# Shaping a minibinder against a Paenibacillus DUF1048 protein

The starting design is an 89-residue minibinder that lays its second and third helices against a largely helical site on the target, a DUF1048 domain-containing protein from Paenibacillus.

Target sequence: MSINDIIVGKKKWRAHVSRVKALPQDYQIVYKEIQKYLFKVGTVELTDWTGLLSGIIDLFEEGAVLGKGVFEVTGSDVAAFCDDLIKDSNT

Starting binder sequence: SSNMSLEEIIEKLIEILKESNSPNYYFMDWVALDLAENIREEIRAGTFDLKKDKRLLKNLVKMSAPFVSPEQKEKLMELLEIIKKKKNQ

The predicted pose of the binder on its target:
């Protein structure tokens, strides 16, 4: 692993944090709970965590721009939303 | 030790993650460290429920292990055994 890969990871993390903090508060709260859920139910062999988390932020940003509440994006069953995302990322 | 408090467990996990010498600071290393620090705040506030989130804590350790040195991996595996034995409070 190169020093350039370490710098890219930190830059991705800073960008990720900035995107989350720009979301409405209800989205930020649900995002943190989703992150915990994904770590709780995710497998150690889920290799595209970056893509999964970024995809969730993409959906949340789109919903926020459209004036939707966070549960209009995830549905009322946030765990089911996460389970579907995990299933899709593994196929 | 075998009788570590939850706060001692999470502090040790954070220490290991910060001191790792092998592919440190990937995006997922930063995510894991941030989550560990959030769990520490829940423990300090008395809002962390081990019965509800023991699996989360175990998985945080397991998912960190591939990204640390072999020496730090041994420390993580010892910590994992302590977490497994920790009684729900």
């Amino acid at each position: 692993m190169s020093i350039n890969d370490i710098i890219v990871g930190k830059k991705k993390w800073r960008a990720h944090v900035s995107r989350v903090k720009a979301l409405p508060q209800d989205y930020q709260i649900v995002y943190k709970e989703i992150q915990k859920y994904l770590f709780k139910v995710g497998t150690v062999e889920l290799t595209d965590w970056t893509g999964l988390l970024s995809g969730i932020i993409d959906l949340f940003e789109e919903g926020a721009v459209l004036g939707k509440g966070v549960f209009e994006v995830t549905g009322s069953d946030v765990a089911a939303f996460c389970d579907d995302l995990i299933k899709d990322s593994n196929t | 030790s075998s009788n570590m408090s939850l706060e001692e467990i999470i502090e040790k996990l954070i220490e290991i993650l910060k001191e790792s010498n092998s592919p440190n600071y990937y995006f997922m290393d930063w995510v894991a460290l941030d989550l560990a620090e959030n769990i520490r705040e829940e423990i300090r506030a008395g809002t962390f429920d081990l019965k509800k989130d023991k699996r989360l804590l175990k998985n945080l350790v397991k998912m960190s292990a591939p990204f640390v040195s072999p020496e730090q991996k041994e420390k993580l595996m010892e910590l994992l055994e302590i977490i497994k034995k920790k009684k729900n409070q």

On the binder's helix 2, F27, M28, W30 and V31 cover a hydrophobic surface that includes target W13, F39, W49 and L53. From helix 3, L56, L60 and M63 gather around target F39. The binder's D34, E42 and D53 form salt bridges with target K32, K36 and K40, respectively.

All structures and binding changes here come from a computer model's assessment of predicted interfaces, not from measurement. Each design makes substitutions in the best binder so far, called the reference, and is compared with it.

## 1. What does F27->Y/L35->F/L56->F/L60->Y do to the starting design?

It is predicted to impair binding severely, and the starting design remains the reference. The binder's L35, L56 and L60 all lie against target F39, so three aromatic replacements may crowd it. Tyrosine also adds a hydroxyl where F27 nestles beside target W13 and L53. The variant has no reliable pose to test either idea.

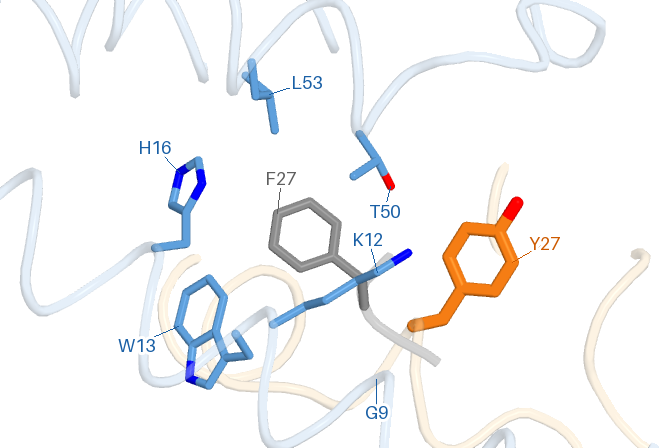
F27->Y, with the variant overlaid on the earlier pose, shows the old side chain in gray, the new in orange, and target residues including W13, H16 and L53 in blue. Each close-up shows one of several predicted models, with close polar atoms joined by dashes; the text counts only contacts that most of the models share.

## 2. How does E42->R/D53->L/R55->E/M63->F fare?

This design is predicted to bind much more weakly and is dropped. It removes the acids paired with target K36 and K40, puts a positive charge where E42 met K36, and swaps a flexible methionine beside target F39 for a rigid ring. Charge or shape could be responsible, but the model cannot place the binder with confidence.

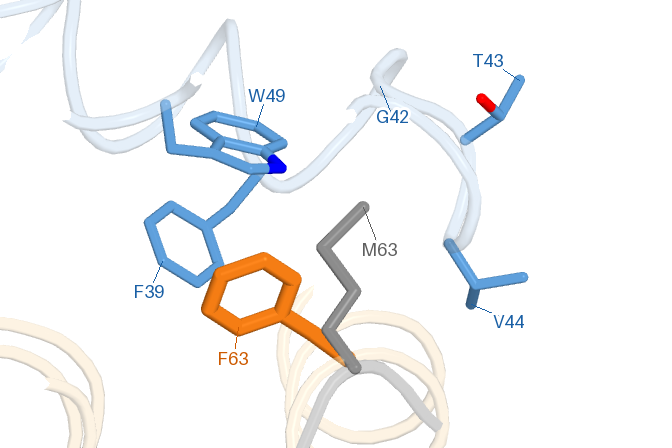
M63->F, overlaid on the earlier pose, near target F39, T43, V44 and W49.

## 3. What follows from D34->S/E42->I/M63->W?

Binding is predicted to be badly impaired, with no dependable pose, so the reference stands. Serine and isoleucine cannot maintain the salt bridges to target K32 and K36. Tryptophan may also be too bulky for the space M63 fills between target F39 and W49.

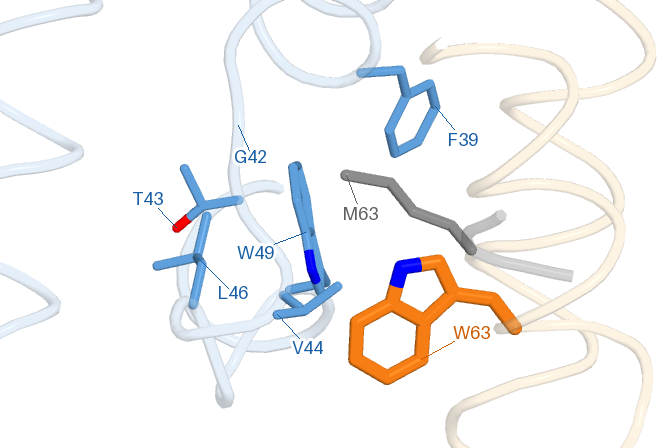
M63->W near target F39, V44 and W49.

## 4. What is the effect of N38->R on helix 2?

The substitution is predicted to improve binding, and this design becomes the reference. Asparagine only grazes target K32. Arginine lies along that lysine and hydrogen-bonds to its backbone and to target Q35. Its reach and hydrogen-bond donors probably outweigh the cost of bringing two positive side chains together.

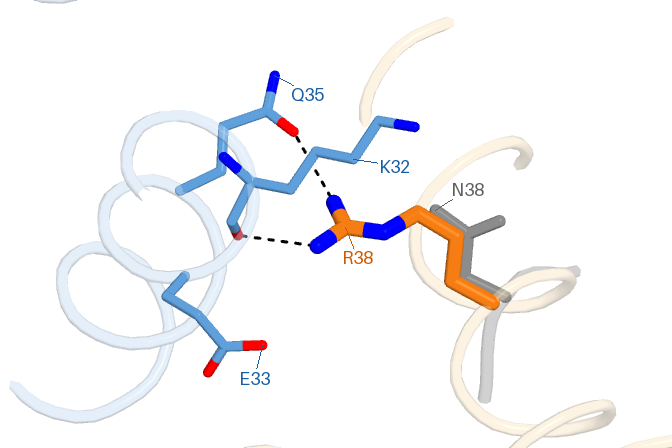
N38->R beside target K32, E33 and Q35.

## 5. How does Y25->N/D34->S/R38->Y/R55->Y compare?

It is predicted to bind far more weakly and is set aside, its placement uncertain. The binder's Y25 and R55 touch the target only lightly in the reference, whereas D34 rests on target W13. Losing the R38 hydrogen bonds to target K32 and Q35 is a plausible cause, though four simultaneous changes leave that open.

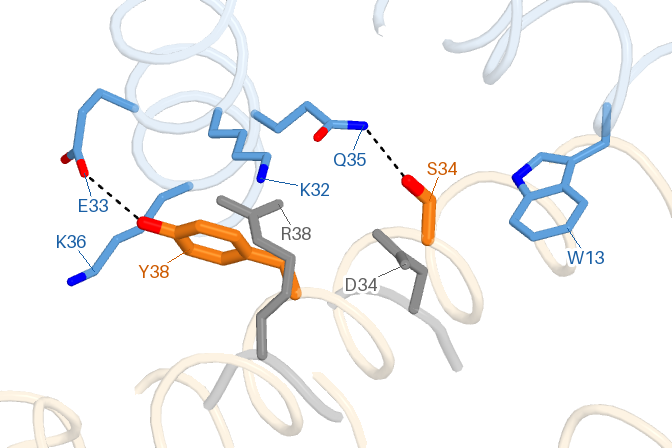
R38->Y and D34->S with target W13, K32 and Q35.

## 6. What happens with two leucines, M28->L/D34->L?

The pair is predicted to impair binding greatly and is not kept. The binder's M28 and D34 lie against target W49 and W13, respectively, and leucine might seem a natural partner for either ring. Yet no convincing complex emerges, and the old contacts do not explain why.

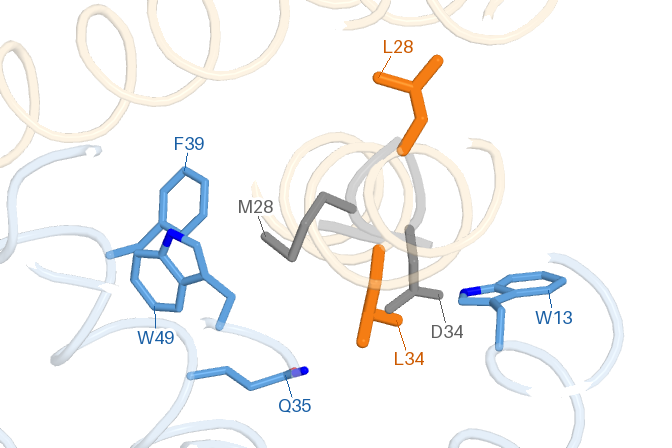
M28->L and D34->L with target W13, Q35, F39 and W49.

## 7. Where does F27->L/R55->K/L56->F lead?

It leads to a design predicted to bind much more weakly, and the reference holds. R55->K keeps the charge at a marginal contact. The other substitutions remove a ring beside target W13 and H16 and add one beside target F39. Either might spoil the fit, but the pose is too uncertain to tell.

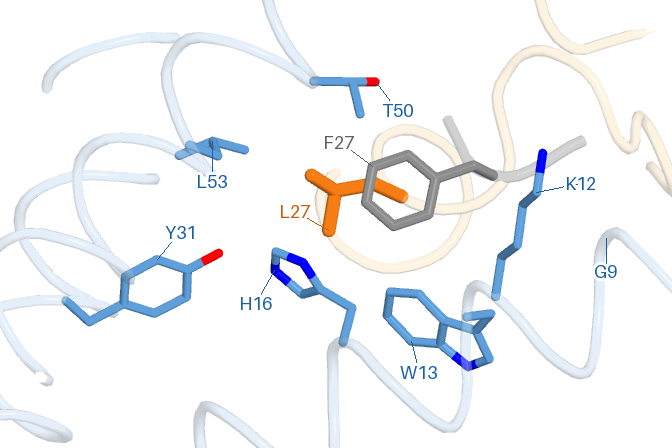
F27->L among target K12, W13, H16, T50 and L53.

## 8. What does P23->Y/Y26->F/F27->L/N59->Y do?

These substitutions are predicted to impair binding sharply, give no trustworthy pose, and are discarded. In the reference, loop residue P23 has no lasting target contact and Y26 touches target M1. The likelier losses are the F27 ring and the hydrogen bonds from N59 to the backbone of target F39 and K40.

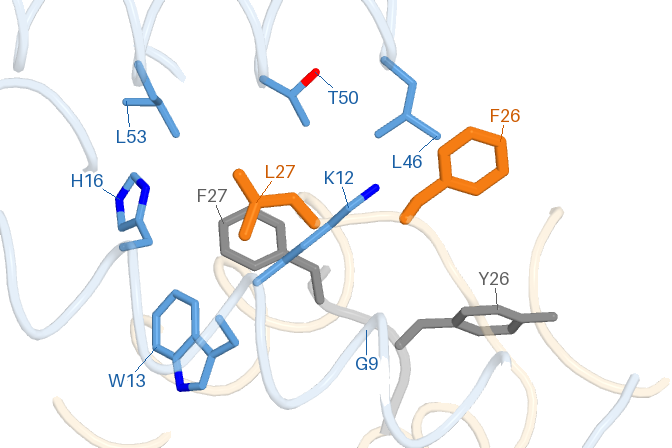
F27->L and Y26->F with target K12, W13, H16 and L53.

## 9. What is the effect of L56->M on helix 3?

The methionine design is predicted to bind more tightly and becomes the reference. Both side chains contact target K36, F39 and K40, so the unbranched, flexible one may simply fit better. Elsewhere, the binder's Y25 gains packing on target M1 and I6, and R55 on target K40. The binder's K52 and D53 lose their polar links to K40, suggesting those are dispensable.

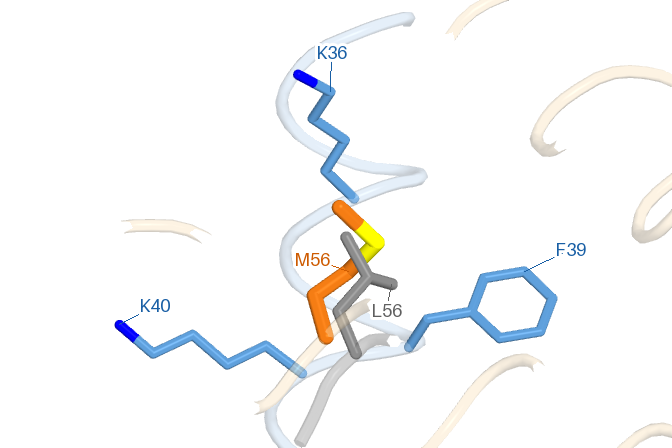
L56->M against target K36, F39 and K40.

## 10. How does Y25->S/W30->F/D34->E/M56->L fare?

It is predicted to impair binding heavily and is not adopted. Serine gives up the Y25 contacts with target M1, D5 and I6, and glutamate only brushes target W13, where D34 sat snugly. F30 and L56 keep their predecessors' partners, and the binder's D53 regains its salt bridge to target K40. Undoing the methionine gain probably contributes, alongside the lost packing.

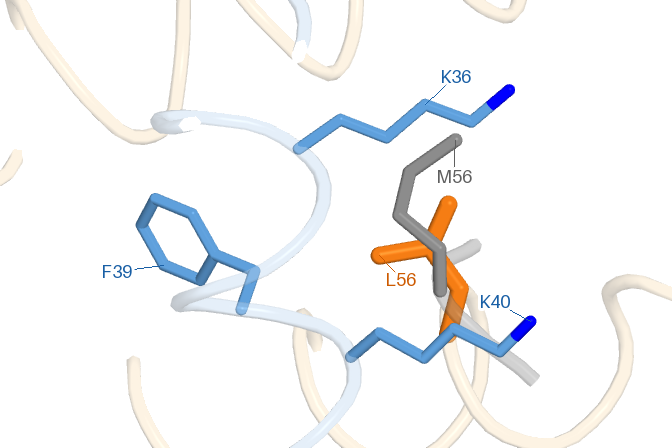
M56->L against target K36, F39 and K40.

## 11. What happens with F27->I alone?

Isoleucine is predicted to impair binding, so phenylalanine stays. The new side chain still meets target W13, H16 and T50 but no longer reaches K12 or L53. This pocket seems to need the span of a phenyl ring, which fits the earlier designs carrying leucine here.

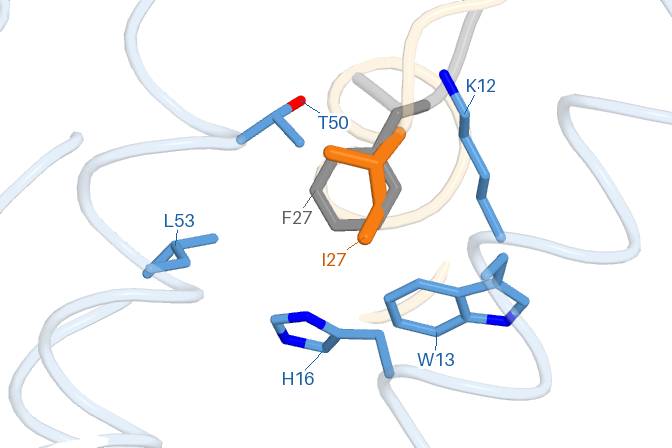
F27->I among target K12, W13, H16, T50 and L53.

## 12. What comes of W30->Q/A32->H/K62->Q?

The design is predicted to bind more tightly, and all three substitutions carry forward. The binder's H32 leans on target F39, which alanine scarcely reached. Q30 keeps contact with target W13 but not K10, and position 62 makes no steady contact either way. Binder Y25 and M28 lose touch with target M1 and F39, respectively. Histidine's added packing may explain the gain, but it is not tested alone.

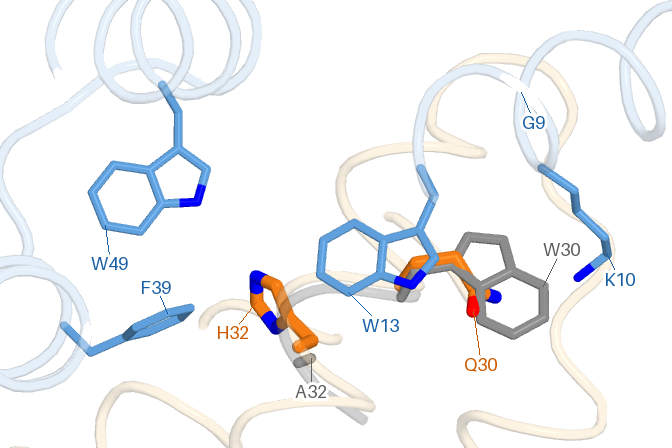
W30->Q and A32->H with target K10, W13, F39 and W49.

## 13. What does P23->A do in the loop before helix 2?

Predicted binding is essentially unchanged, and the reference keeps its proline. Proline rests on target M1, while alanine only skims M1 and I6. The binder's M28 picks up contact with target D48. This loop contact appears to matter little.

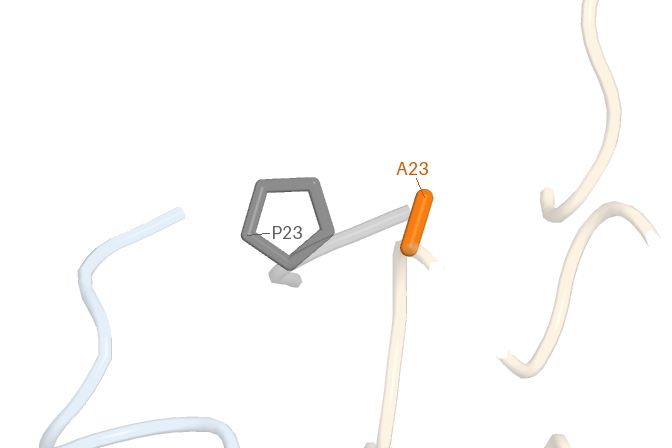
P23->A, with the old binder overlaid on the new pose and no target residue near enough to draw.

## 14. How does P23->A/N24->D/M28->N/D29->R compare?

This combination is predicted to improve binding and becomes the reference. The binder's N28 keeps methionine's contact with target W49 while packing on target L46 and hydrogen-bonding to its backbone. A23 settles on target M1, D5 and I6, and binder Y26 and V31 gain target K10 and W49, respectively. R29 makes no steady contact, and D24 sits near the like charge of target D5.

Since P23->A alone is neutral, the gain presumably needs at least one other substitution. N28 is a good candidate, as its amide suits the exposed backbone of a target loop.

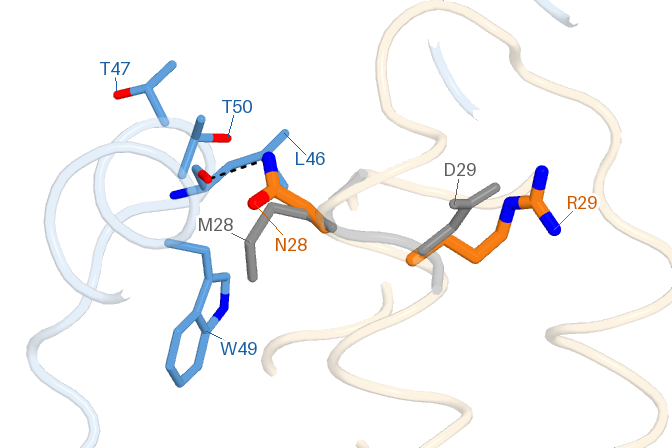
M28->N and D29->R near target L46, T47, W49 and T50.

## 15. What happens with two valines, Q30->V/M63->V?

Binding is predicted to be greatly impaired, and the reference is retained. The binder's Q30 lies on target W13, and M63 on target F39 and G42. Valine is short and branches close to the backbone, so it may miss these partners and destabilize the helices. No credible pose is available to confirm this.

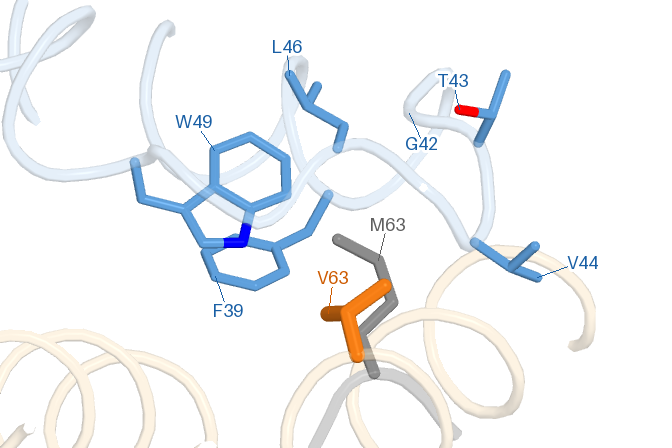
M63->V near target F39, G42 and W49.

## 16. What follows from N21->Q/Y25->F/F27->T/R38->K?

This design is predicted to bind far more weakly, cannot be placed reliably, and is dropped. The first two substitutions are mild changes to loop residues near target M1 and L46. Threonine, however, is much smaller than the F27 ring, and lysine offers fewer hydrogen-bond donors than R38 presents to target K32 and Q35. Designs 11 and 4 make both plausible causes.

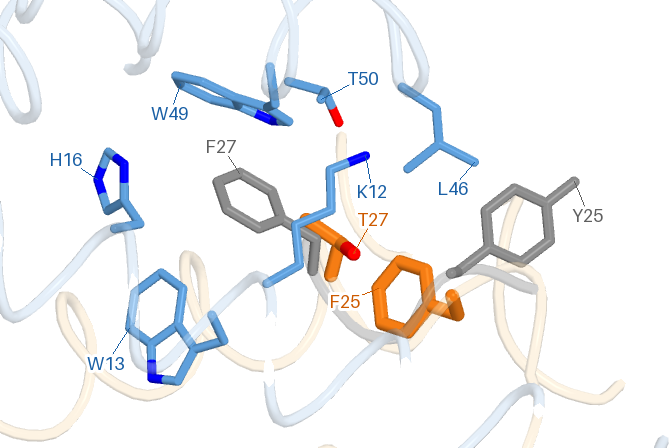
F27->T and Y25->F, overlaid on the earlier pose, with target W13, H16, L46 and T50.

## 17. What does V31->W/F67->Y do?

The pair is predicted to improve binding, giving a new reference. Tryptophan keeps valine's contacts with target W13, F39, W49 and L53, extends to target Q35 and L38, and hydrogen-bonds with target Y31 and Q35. It appears to fill room that valine leaves empty.

On helix 3, F67 rests on target L46, whereas Y67 lies against target T47 and hydrogen-bonds to its backbone. Binder F27 regains target L53, and binder N28 and D34 form hydrogen bonds to target D48 and Q35, respectively. Either substitution, or both, could account for the gain.

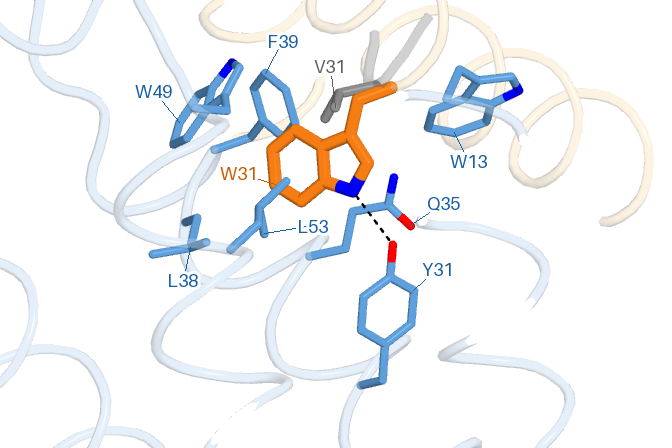
V31->W among target W13, Y31, Q35, L38, F39, W49 and L53.

## 18. How does Y26->H/N59->R/Y67->F fare?

It is predicted to bind more weakly, leaving the reference in place. R59 adds packing on target F39 and K40 and a hydrogen bond to the G42 backbone. However, H26 loses target W13, and F67 lacks the hydroxyl that bonds to target T47. The binder's N28 trades its bond to target D48 for one to T47, and W31 loses target L38 and its bond to target Y31. These losses seem to outweigh the additions.

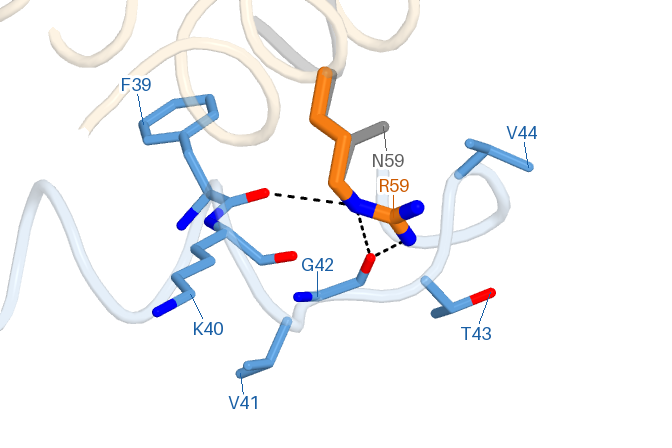
N59->R beside target F39, K40 and G42.

## What the target wants from a binder

Design 17 is the best overall. It has a confidently modelled interface and is predicted to bind far more tightly than the starting design.

Final binder sequence: SSNMSLEEIIEKLIEILKESNSADYYFNRQWHLDLAERIREEIRAGTFDLKKDKRMLKNLVQMSAPYVSPEQKEKLMELLEIIKKKKNQ

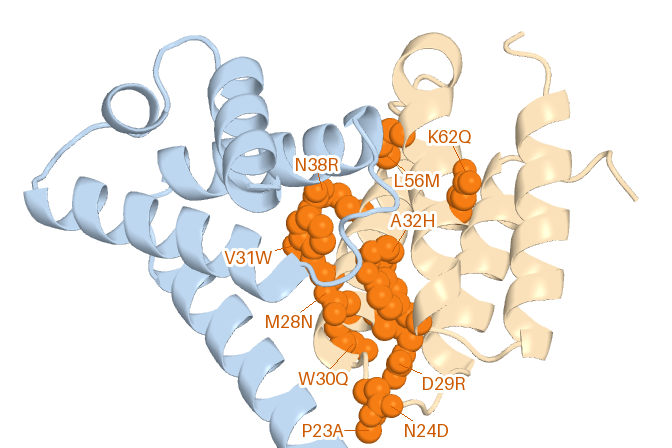
The final complex, with the target in pale blue, the binder in pale orange, and side chains that differ from the start as orange spheres.

The predictions favor an aromatic core on the binder's helix 2. Phenylalanine at 27 spans the pocket lined by target W13, H16 and L53, and tryptophan at 31 reaches across target W13, F39 and W49. Around target F39, they favor flexible methionines at binder positions 56 and 63, supported by H32, L35 and L60.

At the rim, the favored side chains make hydrogen bonds. Binder R38 engages target K32 and Q35, N59 holds the backbone of target F39 and K40, and N28 and Y67 meet the loop around target T47 and D48. Binder E42 pairs with target K36. Of these preferences, only F27, R38 and M56 rest on single substitutions.

The predictions argue against shrinking F27. More tentatively, because the evidence comes from grouped changes, they disfavor replacing D34 or R38, putting aromatic rings at 56 or 63, and shortening M63.